Editing a nanobody against a Nif11 domain-containing protein

The target, a Nif11 domain-containing protein from Desulfobacter: MTIQNAINFIRQAQHDNDFRSKLVKADTSQIRQEILDQNDLIFTPEEFEEAYSLTLFKCQHQENADALMAFRMWWIMLYRSPDSGVTSP

The starting nanobody: QVQLVESGGGVVQAGGSLRLSCAASGSGYRIITVAWYRQAPGNVRRLVAAIISRTGRANYEDSVRGRFTISRDNAENTVSLQMNSLKPEDTAIYYCNVVAEHRRTGGLEDSWGQGTQVTVSS

A model of the two together, with the target as the first chain:
Amino acid sequence: MTIQNAINFIRQAQHDNDFRSKLVKADTSQIRQEILDQNDLIFTPEEFEEAYSLTLFKCQHQENADALMAFRMWWIMLYRSPDSGVTSP
Amino acid sequence: QVQLVESGGGVVQAGGSLRLSCAASGSGYRIITVAWYRQAPGNVRRLVAAIISRTGRANYEDSVRGRFTISRDNAENTVSLQMNSLKPEDTAIYYCNVVAEHRRTGGLEDSWGQGTQVTVSS
């Protein structure tokens, strides 16, 4: 079920700007995990990467694949320094 | 920071084989996943194969399934993509991508190789 949580997260967060904004505004990685837990979206880094790969293989259009790759970059940047809140330039 | 060294590209005839290698290194990091992407001229990068380091589970693009094999040598911290039965459609720049976790902080990092040209002539 935890890979399914990562799939559900990608589906929800990729298209929900308000949800992404809440995750960015979280002051700590603990607060981000609380937001995810409240939405039943708990997963490991391994589960995210596998869900990403499976989702990417299903993309039929280049713009959808580009958007998913950008979303993955955004997600990784949230955790580049767990408590710093650093985003990509 | 994780450093990557790619090797193994080249020019081959259709039906031939090549083996790509990606050596990842970085003090204090745990490798989460290693993947190969490819980019044909005028196109975006497309995922070809990915392997989860902890479990060894590999996933492939349908067009390469049964022809390409991604594998990891844990002792050497290298990942290889064995490419058999190559077709002209496989011609692209191939990139290694690694996602790693910092062991102490849990911070995530992704790294990309420089790219290796693979050309398959008919």
């Amino acid at each position: 079920m935890t890979i399914q949580n990562a799939i559900n997260f990608i589906r929800q967060a990729q298209h929900d700007n308000d949800f992404r904004s809440k995750l960015v505004k979280a002051d700590t990685s603990q607060i981000r995990q609380e937001i995810l837990d409240q939405n039943d979206l708990i997963f490991t880094p391994e589960e995210f990467e596998e869900a990403y790969s499976l989702t990417l293989f299903k993309c039929q259009h280049q713009e959808n694949a580009d958007a998913l790759m950008a979303f993955r970059m955004w997600w990784i940047m949230l955790y580049r320094s767990p408590d710093s809140g650093v985003t990509s330039p | 920071q994780v450093q990557l060294v790619e090797s193994g590209g080249g020019v081959v005839q259709a039906g031939g084989s090549l083996r790509l290698s990606c050596a990842a290194s970085g003090s204090g990091y745990r490798i989460i996943t290693v993947a190969w992407y490819r980019q044909a001229p005028g196109n975006v990068r497309r995922l070809v194969a990915a392997i989860i380091s902890r479990t060894g589970r590999a996933n492939y693009e349908d067009s390469v399934r049964g022809r390409f094999t991604i594998s990891r040598d844990n002792a050497e911290n290298t990942v290889s993509l064995q490419m058999n039965s190559l077709k002209p459609e496989d011609t692209a720049i191939y990139y290694c991508n690694v996602v790693a976790e910092h062991r102490r902080t849990g911070g995530l990092e992704d790294s990309w190789g420089q790219g290796t040209q693979v050309t398959v002539s008919s």

The site is mostly helical. The nanobody's CDR1 and CDR2 loops face the target's acidic Glu46, Glu49 and Glu50, its framework lies against the target's Tyr52, Leu56 and Phe57, and CDR3 reaches the target's Arg72, Ile76, Tyr79 and Arg80. Numbering runs sequentially along each chain, with no antibody scheme.

All structures and binding changes here are computational predictions, not observations. Each step edits the template, meaning the best design so far, and edited residues always belong to the nanobody.

Step 1 changes arginine 30 to leucine, threonine 33 to valine and valine 99 to threonine. Arg30 forms a salt bridge with target Glu46, while Thr33 and Val99 rest against target Glu49, Val99 also meeting Ile76. The edits are expected to reduce affinity greatly, and the variant cannot be placed reliably. Losing the charge pair is one plausible cause.

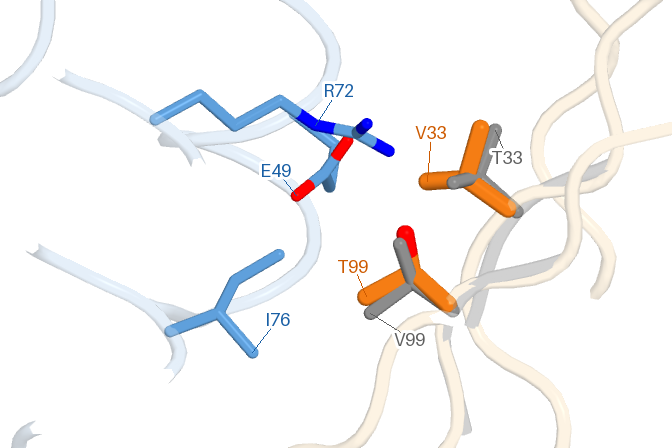
Valine 99 to threonine and threonine 33 to valine, overlaid on the template's pose, with old side chains gray, new ones orange, and target Glu49, Arg72 and Ile76 blue. Dashes in these pictures mark polar contacts in a single prediction; the discussion ignores those that don't recur across predictions.

Step 2 changes valine 99 to tyrosine and glycine 107 to valine. Val99 sits against target Glu49 and Ile76, and Gly107 grazes target Tyr79, Arg80 and Pro82. Predicted affinity falls sharply, with no dependable arrangement of the complex. Tyrosine may be too large for the space valine fills.

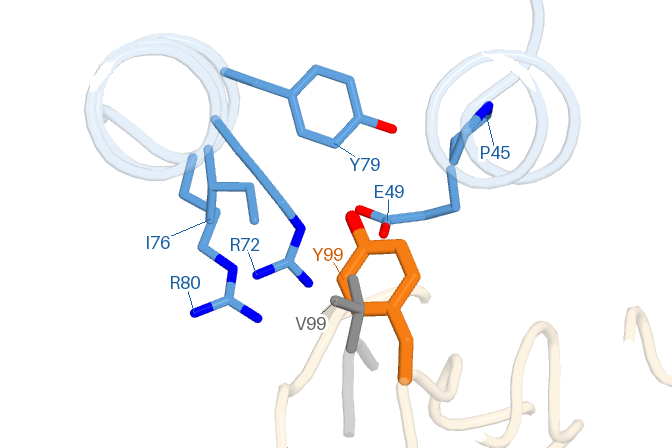
Valine 99 to tyrosine, among target Glu49, Arg72, Ile76 and Tyr79.

Step 3 tries arginine 57 to glutamate and leucine 108 to tyrosine. Arg57 pairs with target Glu50, and Leu108 lies against target Tyr79, their backbones hydrogen bonded. Affinity is expected to be much reduced. No trustworthy structure emerges, but turning an attraction to Glu50 into a repulsion is a likely cost.

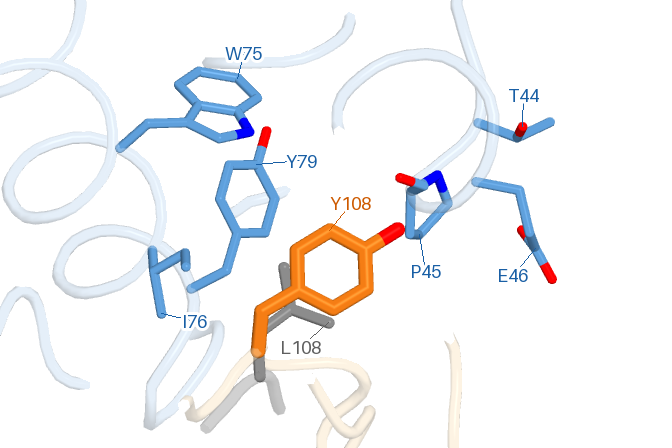
Leucine 108 to tyrosine, overlaid near target Pro45, Trp75, Ile76 and Tyr79.

Step 4 combines isoleucine 32 to arginine, leucine 108 to aspartate and aspartate 110 to tryptophan. On the target, Ile32 contacts Pro45 and Glu46, Leu108 contacts Tyr79, and Asp110 touches Ile76 and pairs with Arg80. A large reduction in affinity is expected, and the placement becomes uncertain. Charging two hydrophobic contacts and removing a salt bridge could each contribute.

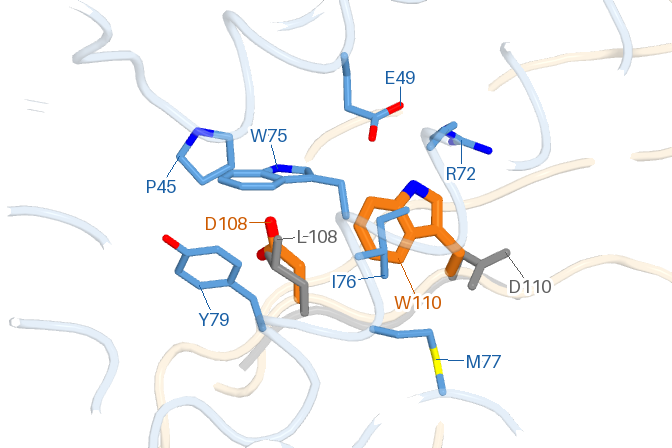
Aspartate 110 to tryptophan and leucine 108 to aspartate, overlaid near target Arg72, Ile76 and Tyr79.

Step 5 changes alanine 50 to valine, asparagine 97 to glutamine and glycine 107 to lysine. Asn97 hydrogen bonds to target Arg72, while Ala50 brushes target Ser53 and Gly107 the loop around target Arg80. This is expected to reduce affinity. Val50 and Lys107 make only marginal contact, and Gln97 loses the hydrogen bond. Nanobody Asp110 gains a salt bridge to target Arg72 but leaves Ile76, and the hydrogen bonds to target Tyr52 and Tyr79 disappear. The longer side chains may nudge the interface out of register.

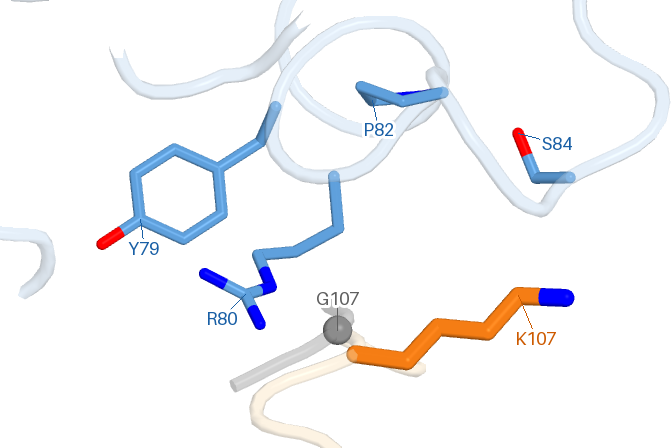
Glycine 107 to lysine, beside target Tyr79, Arg80, Pro82 and Ser84.

Step 6 brings isoleucine 32 to aspartate, arginine 54 to lysine and arginine 57 to alanine. Ile32 covers target Pro45 and Glu46, and the arginines pair with target Glu46 and Glu50 respectively. Expected affinity drops steeply, leaving no reliable complex. Adding an acid and removing a positive charge probably suits this acidic patch poorly.

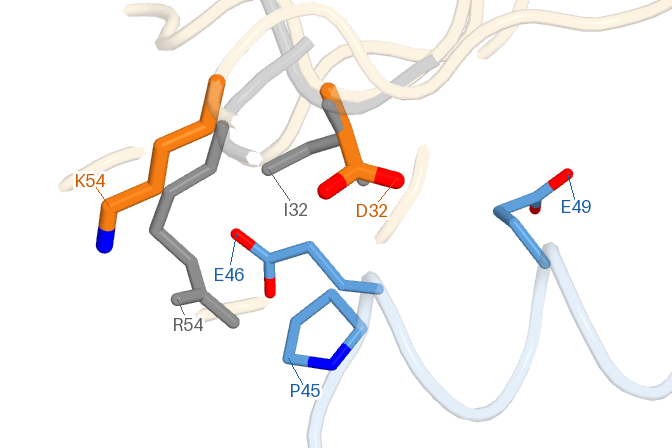
Isoleucine 32 to aspartate and arginine 54 to lysine, overlaid near target Pro45, Glu46 and Glu49.

Step 7 changes arginine 57 to isoleucine, glycine 107 to arginine and glutamate 109 to valine. Arg57 holds target Glu50, whereas the other two skim the surface around target Arg80. The set is expected to reduce affinity severely. Its contacts cannot be read with confidence, though the lost partner for Glu50 is again a suspect.

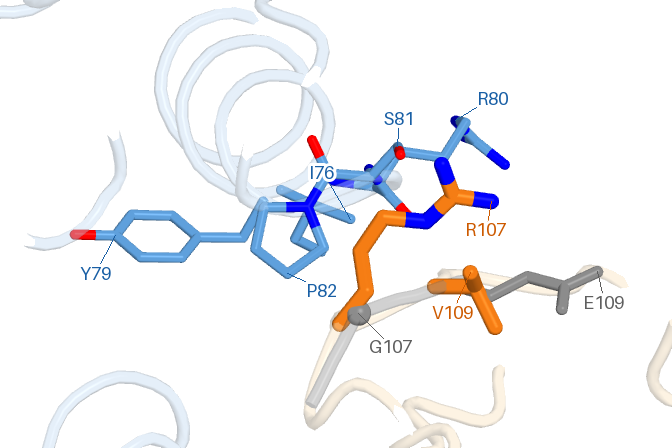
Glycine 107 to arginine and glutamate 109 to valine, overlaid near target Ile76, Tyr79 and Arg80.

Step 8 tries glycine 28 to aspartate and threonine 33 to serine. Gly28 has no lasting target contact, and Thr33 rests on target Glu49. The pair is expected to enhance affinity, and both edits enter the template. Ser33 keeps the contact and adds a hydrogen bond to Glu49, while Asp28 stays clear of the target. Without threonine's methyl group, the hydroxyl may turn more easily toward the carboxylate, although neither edit is tested alone.

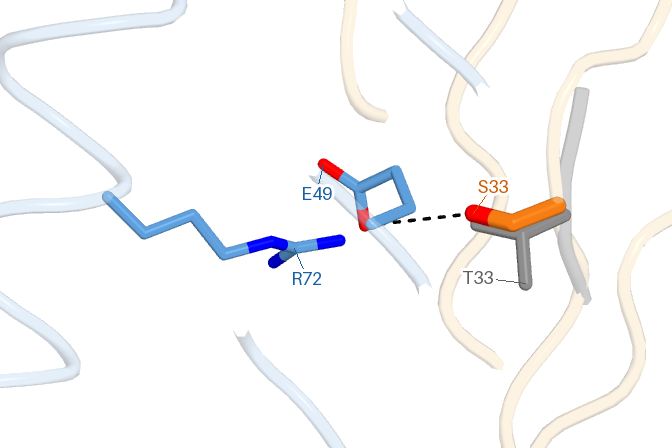
Threonine 33 to serine, beside target Glu49 and Arg72.

Step 9 changes isoleucine 52 to leucine, arginine 54 to lysine and glycine 107 to proline. On the target, Ile52 spans Glu46, Glu49 and Glu50, Arg54 pairs with Glu46, and Gly107 grazes the Arg80 loop. Predicted affinity is greatly reduced. Leu52 retains only Glu50, and Lys54 loses the salt bridge. Pro107 meets Arg80, but the neighbouring backbone bond to target Tyr79 breaks. Even leucine's different branching may matter in a close fit.

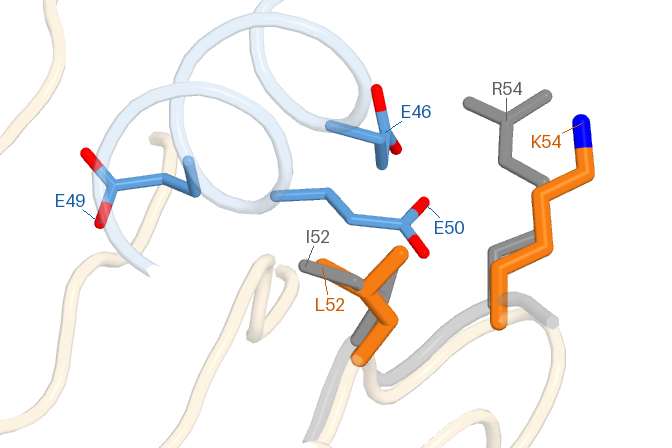
Isoleucine 52 to leucine and arginine 54 to lysine, facing target Glu46, Glu49 and Glu50.

Step 10 pairs glutamate 101 to methionine with glutamate 109 to asparagine. Glu101 lightly touches target Pro45, and Glu109 target Ile76 and Arg80. Affinity is expected to be essentially unchanged, so the template stays. Met101 settles against Pro45 and Asn109 remains peripheral, suggesting that neither acid is essential.

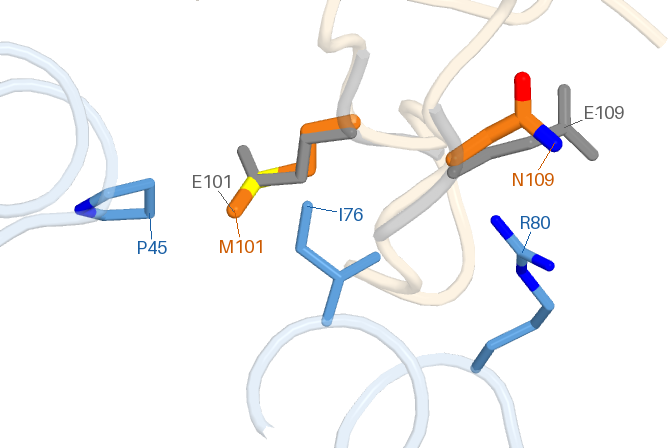
Glutamate 101 to methionine and glutamate 109 to asparagine, near target Pro45, Ile76 and Arg80.

Step 11 changes arginine 54 to serine and glycine 107 to arginine. Arg54 pairs with target Glu46, and Gly107 skims the target's Arg80 loop. Enhanced affinity is expected, and both edits are carried forward. Neither new side chain makes much contact, and the salt bridge from position 54 is gone. Nanobody Leu108 trades its backbone bond to target Tyr79 for contact with Ile76, and nanobody Asp110 pairs with target Arg72. CDR3 may sit better, but that pairing also appears in steps 5 and 9, so it is not enough by itself. Arg107 was also part of step 7, showing why a group's result cannot be assigned to each member.

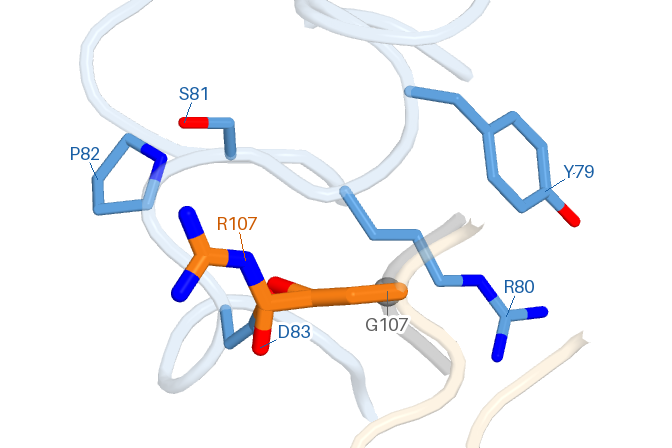
Glycine 107 to arginine, beside target Tyr79, Arg80, Ser81, Pro82 and Asp83.

Step 12 combines isoleucine 52 to leucine, arginine 57 to asparagine and asparagine 97 to tyrosine. Ile52 and Arg57 engage the target's glutamates, and Asn97 bonds to target Arg72. The trio is expected to reduce affinity heavily, and no convincing placement results. Disturbing three established contacts together probably removes too much support.

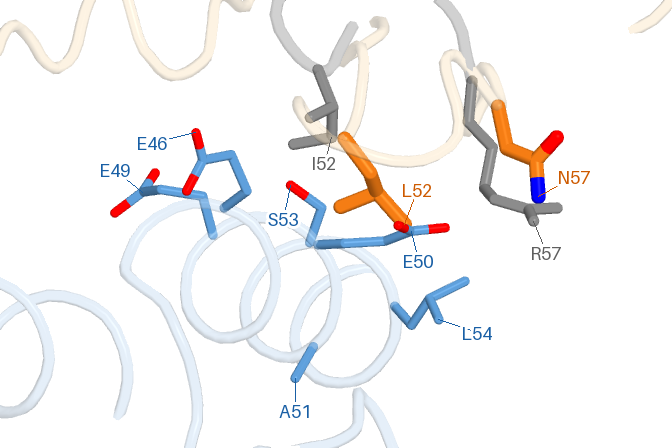
Isoleucine 52 to leucine and arginine 57 to asparagine, overlaid near target Glu46, Glu49 and Glu50.

Step 13 changes isoleucine 32 to tryptophan, serine 54 to proline and aspartate 110 to serine. On the target, Ile32 covers Pro45 and Glu46, Ser54 brushes Glu46, and Asp110 pairs with Arg72 while touching Met73 and Ile76. Affinity is predicted to fall a long way, with the geometry unresolved. Added bulk, a constrained backbone or the missing charge could be responsible.

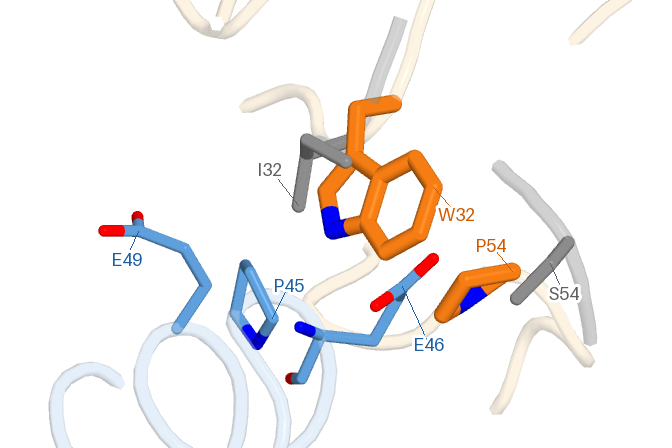
Isoleucine 32 to tryptophan and serine 54 to proline, overlaid near target Pro45, Glu46 and Glu49.

Step 14 tries tyrosine 29 to phenylalanine and glutamate 101 to isoleucine. Tyr29 makes no persistent contact, and Glu101 grazes target Pro45 and Tyr79. Reduced affinity is expected. Neither new residue engages the target. Nanobody Leu108 leaves target Ile76 and regains its bond to Tyr79, while nanobody Asp110 switches from target Arg72 to Arg80. This reverses the shifts of step 11, suggesting an indirect effect on CDR3.

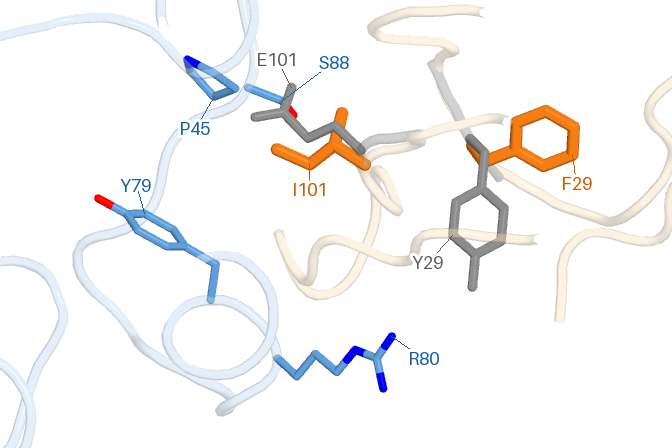
Glutamate 101 to isoleucine and tyrosine 29 to phenylalanine, with target Pro45, Tyr79 and Arg80.

Step 15 changes alanine 100 to serine, histidine 102 to asparagine and arginine 103 to glutamate, at positions with no regular target contact. The edits are expected to enhance affinity, and all three join the template. They still stand off the target, but nanobody Thr105 gains a backbone hydrogen bond to target Arg80, and nanobody Gly106 bonds backbone to backbone with target Ser81. The loop plausibly adopts a better shape, enough to offset nanobody Arg107 approaching the like-charged Arg80.

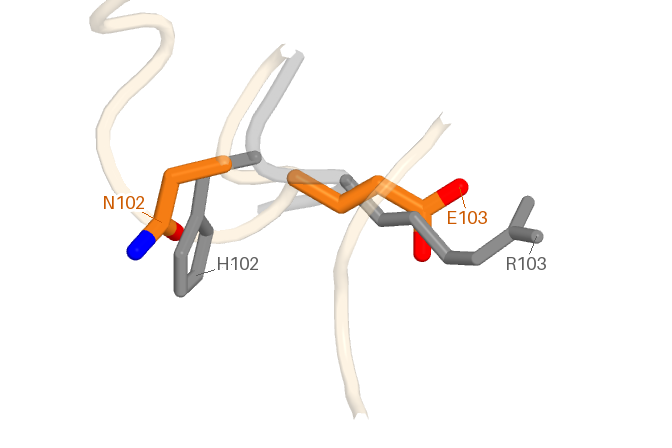
Arginine 103 to glutamate and histidine 102 to asparagine, with no target residue near enough to draw.

Step 16 brings isoleucine 32 to histidine and valine 99 to threonine. Ile32 lies on target Pro45 and Glu46, and Val99 on target Glu49. A major reduction in affinity is expected, with no credible docking. Both edits add polarity where nonpolar groups probably suit the proline ring and the glutamates' carbon stems.

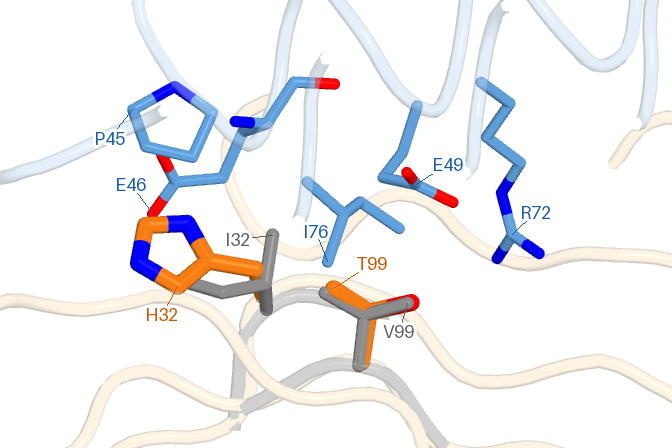
Isoleucine 32 to histidine and valine 99 to threonine, overlaid near target Pro45, Glu46 and Glu49.

Step 17 changes asparagine 59 to glycine and glycine 106 to histidine. Asn59 leans on target Leu54, and Gly106 bonds to target Ser81. These edits are expected to reduce affinity sharply. Gly59 only brushes target Phe57, and His106 disengages. The hydrogen bond to target Arg80 and Leu108's contact with target Ile76 also go, although nanobody Tyr37 meets target Met69. Glycine at 106 may allow a loop shape that histidine disfavors.

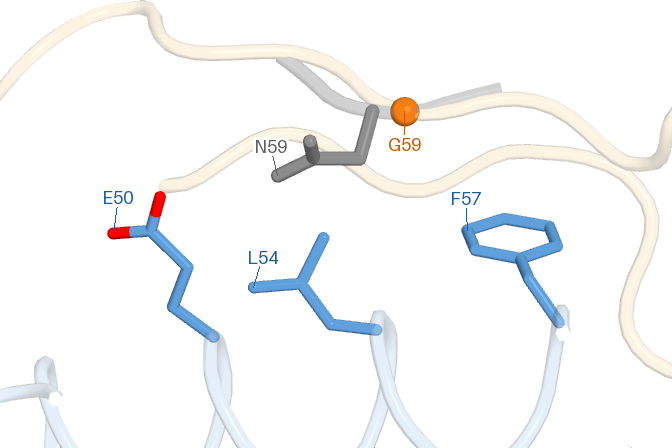
Asparagine 59 to glycine, near target Glu50, Leu54 and Phe57.

The best design is the template from step 15, carrying Asp28, Ser33, Ser54, Ser100, Asn102, Glu103 and Arg107. Together these are expected to enhance affinity greatly over the start.

Its sequence: QVQLVESGGGVVQAGGSLRLSCAASGSDYRIISVAWYRQAPGNVRRLVAAIISSTGRANYEDSVRGRFTISRDNAENTVSLQMNSLKPEDTAIYYCNVVSENERTGRLEDSWGQGTQVTVSS

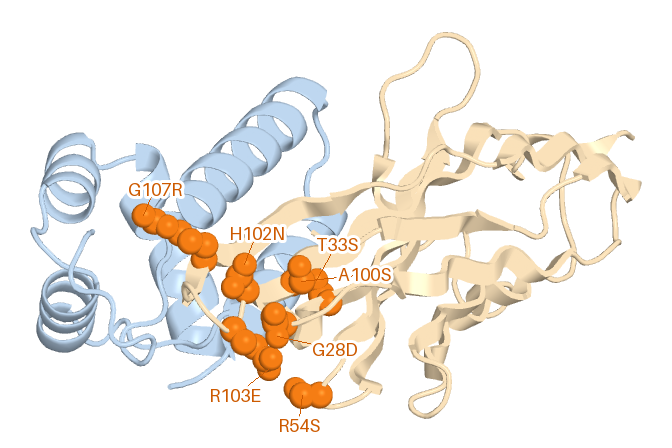
The whole final complex, with the target pale blue, the nanobody pale orange, and side chains that differ from the start as orange spheres.

At the target's acidic patch, the predictions favor well-placed charges beside compact hydrophobic side chains. Nanobody Arg30 and Arg57 pair with target Glu46 and Glu50, and nanobody Ser33 offers a small hydrogen bond donor to target Glu49. The nanobody's branched Ile32, Ile52 and Val99 supply the close fit, while its position 54 can do without arginine, at least alongside Arg107. The unedited framework residues Tyr37, Leu47 and Glu61 hold the target's helix from Tyr52 to Phe57.

In CDR3, the predictions favor the short polar Asn97 and acidic Asp110 facing target Arg72, hydrophobic Leu108 against target Pro45, Ile76 and Tyr79, and a loop that lets Thr105 and Gly106 hydrogen bond to target Arg80 and Ser81. Residues away from the target appear to help shape that loop.

The predictions disfavor designs that remove nanobody Arg57, put polar or bulky residues at 32 or 99, or replace Ile52, Asn97, Gly106, Leu108 or Asp110. Because every step combines edits, each preference remains an inference from the overall pattern.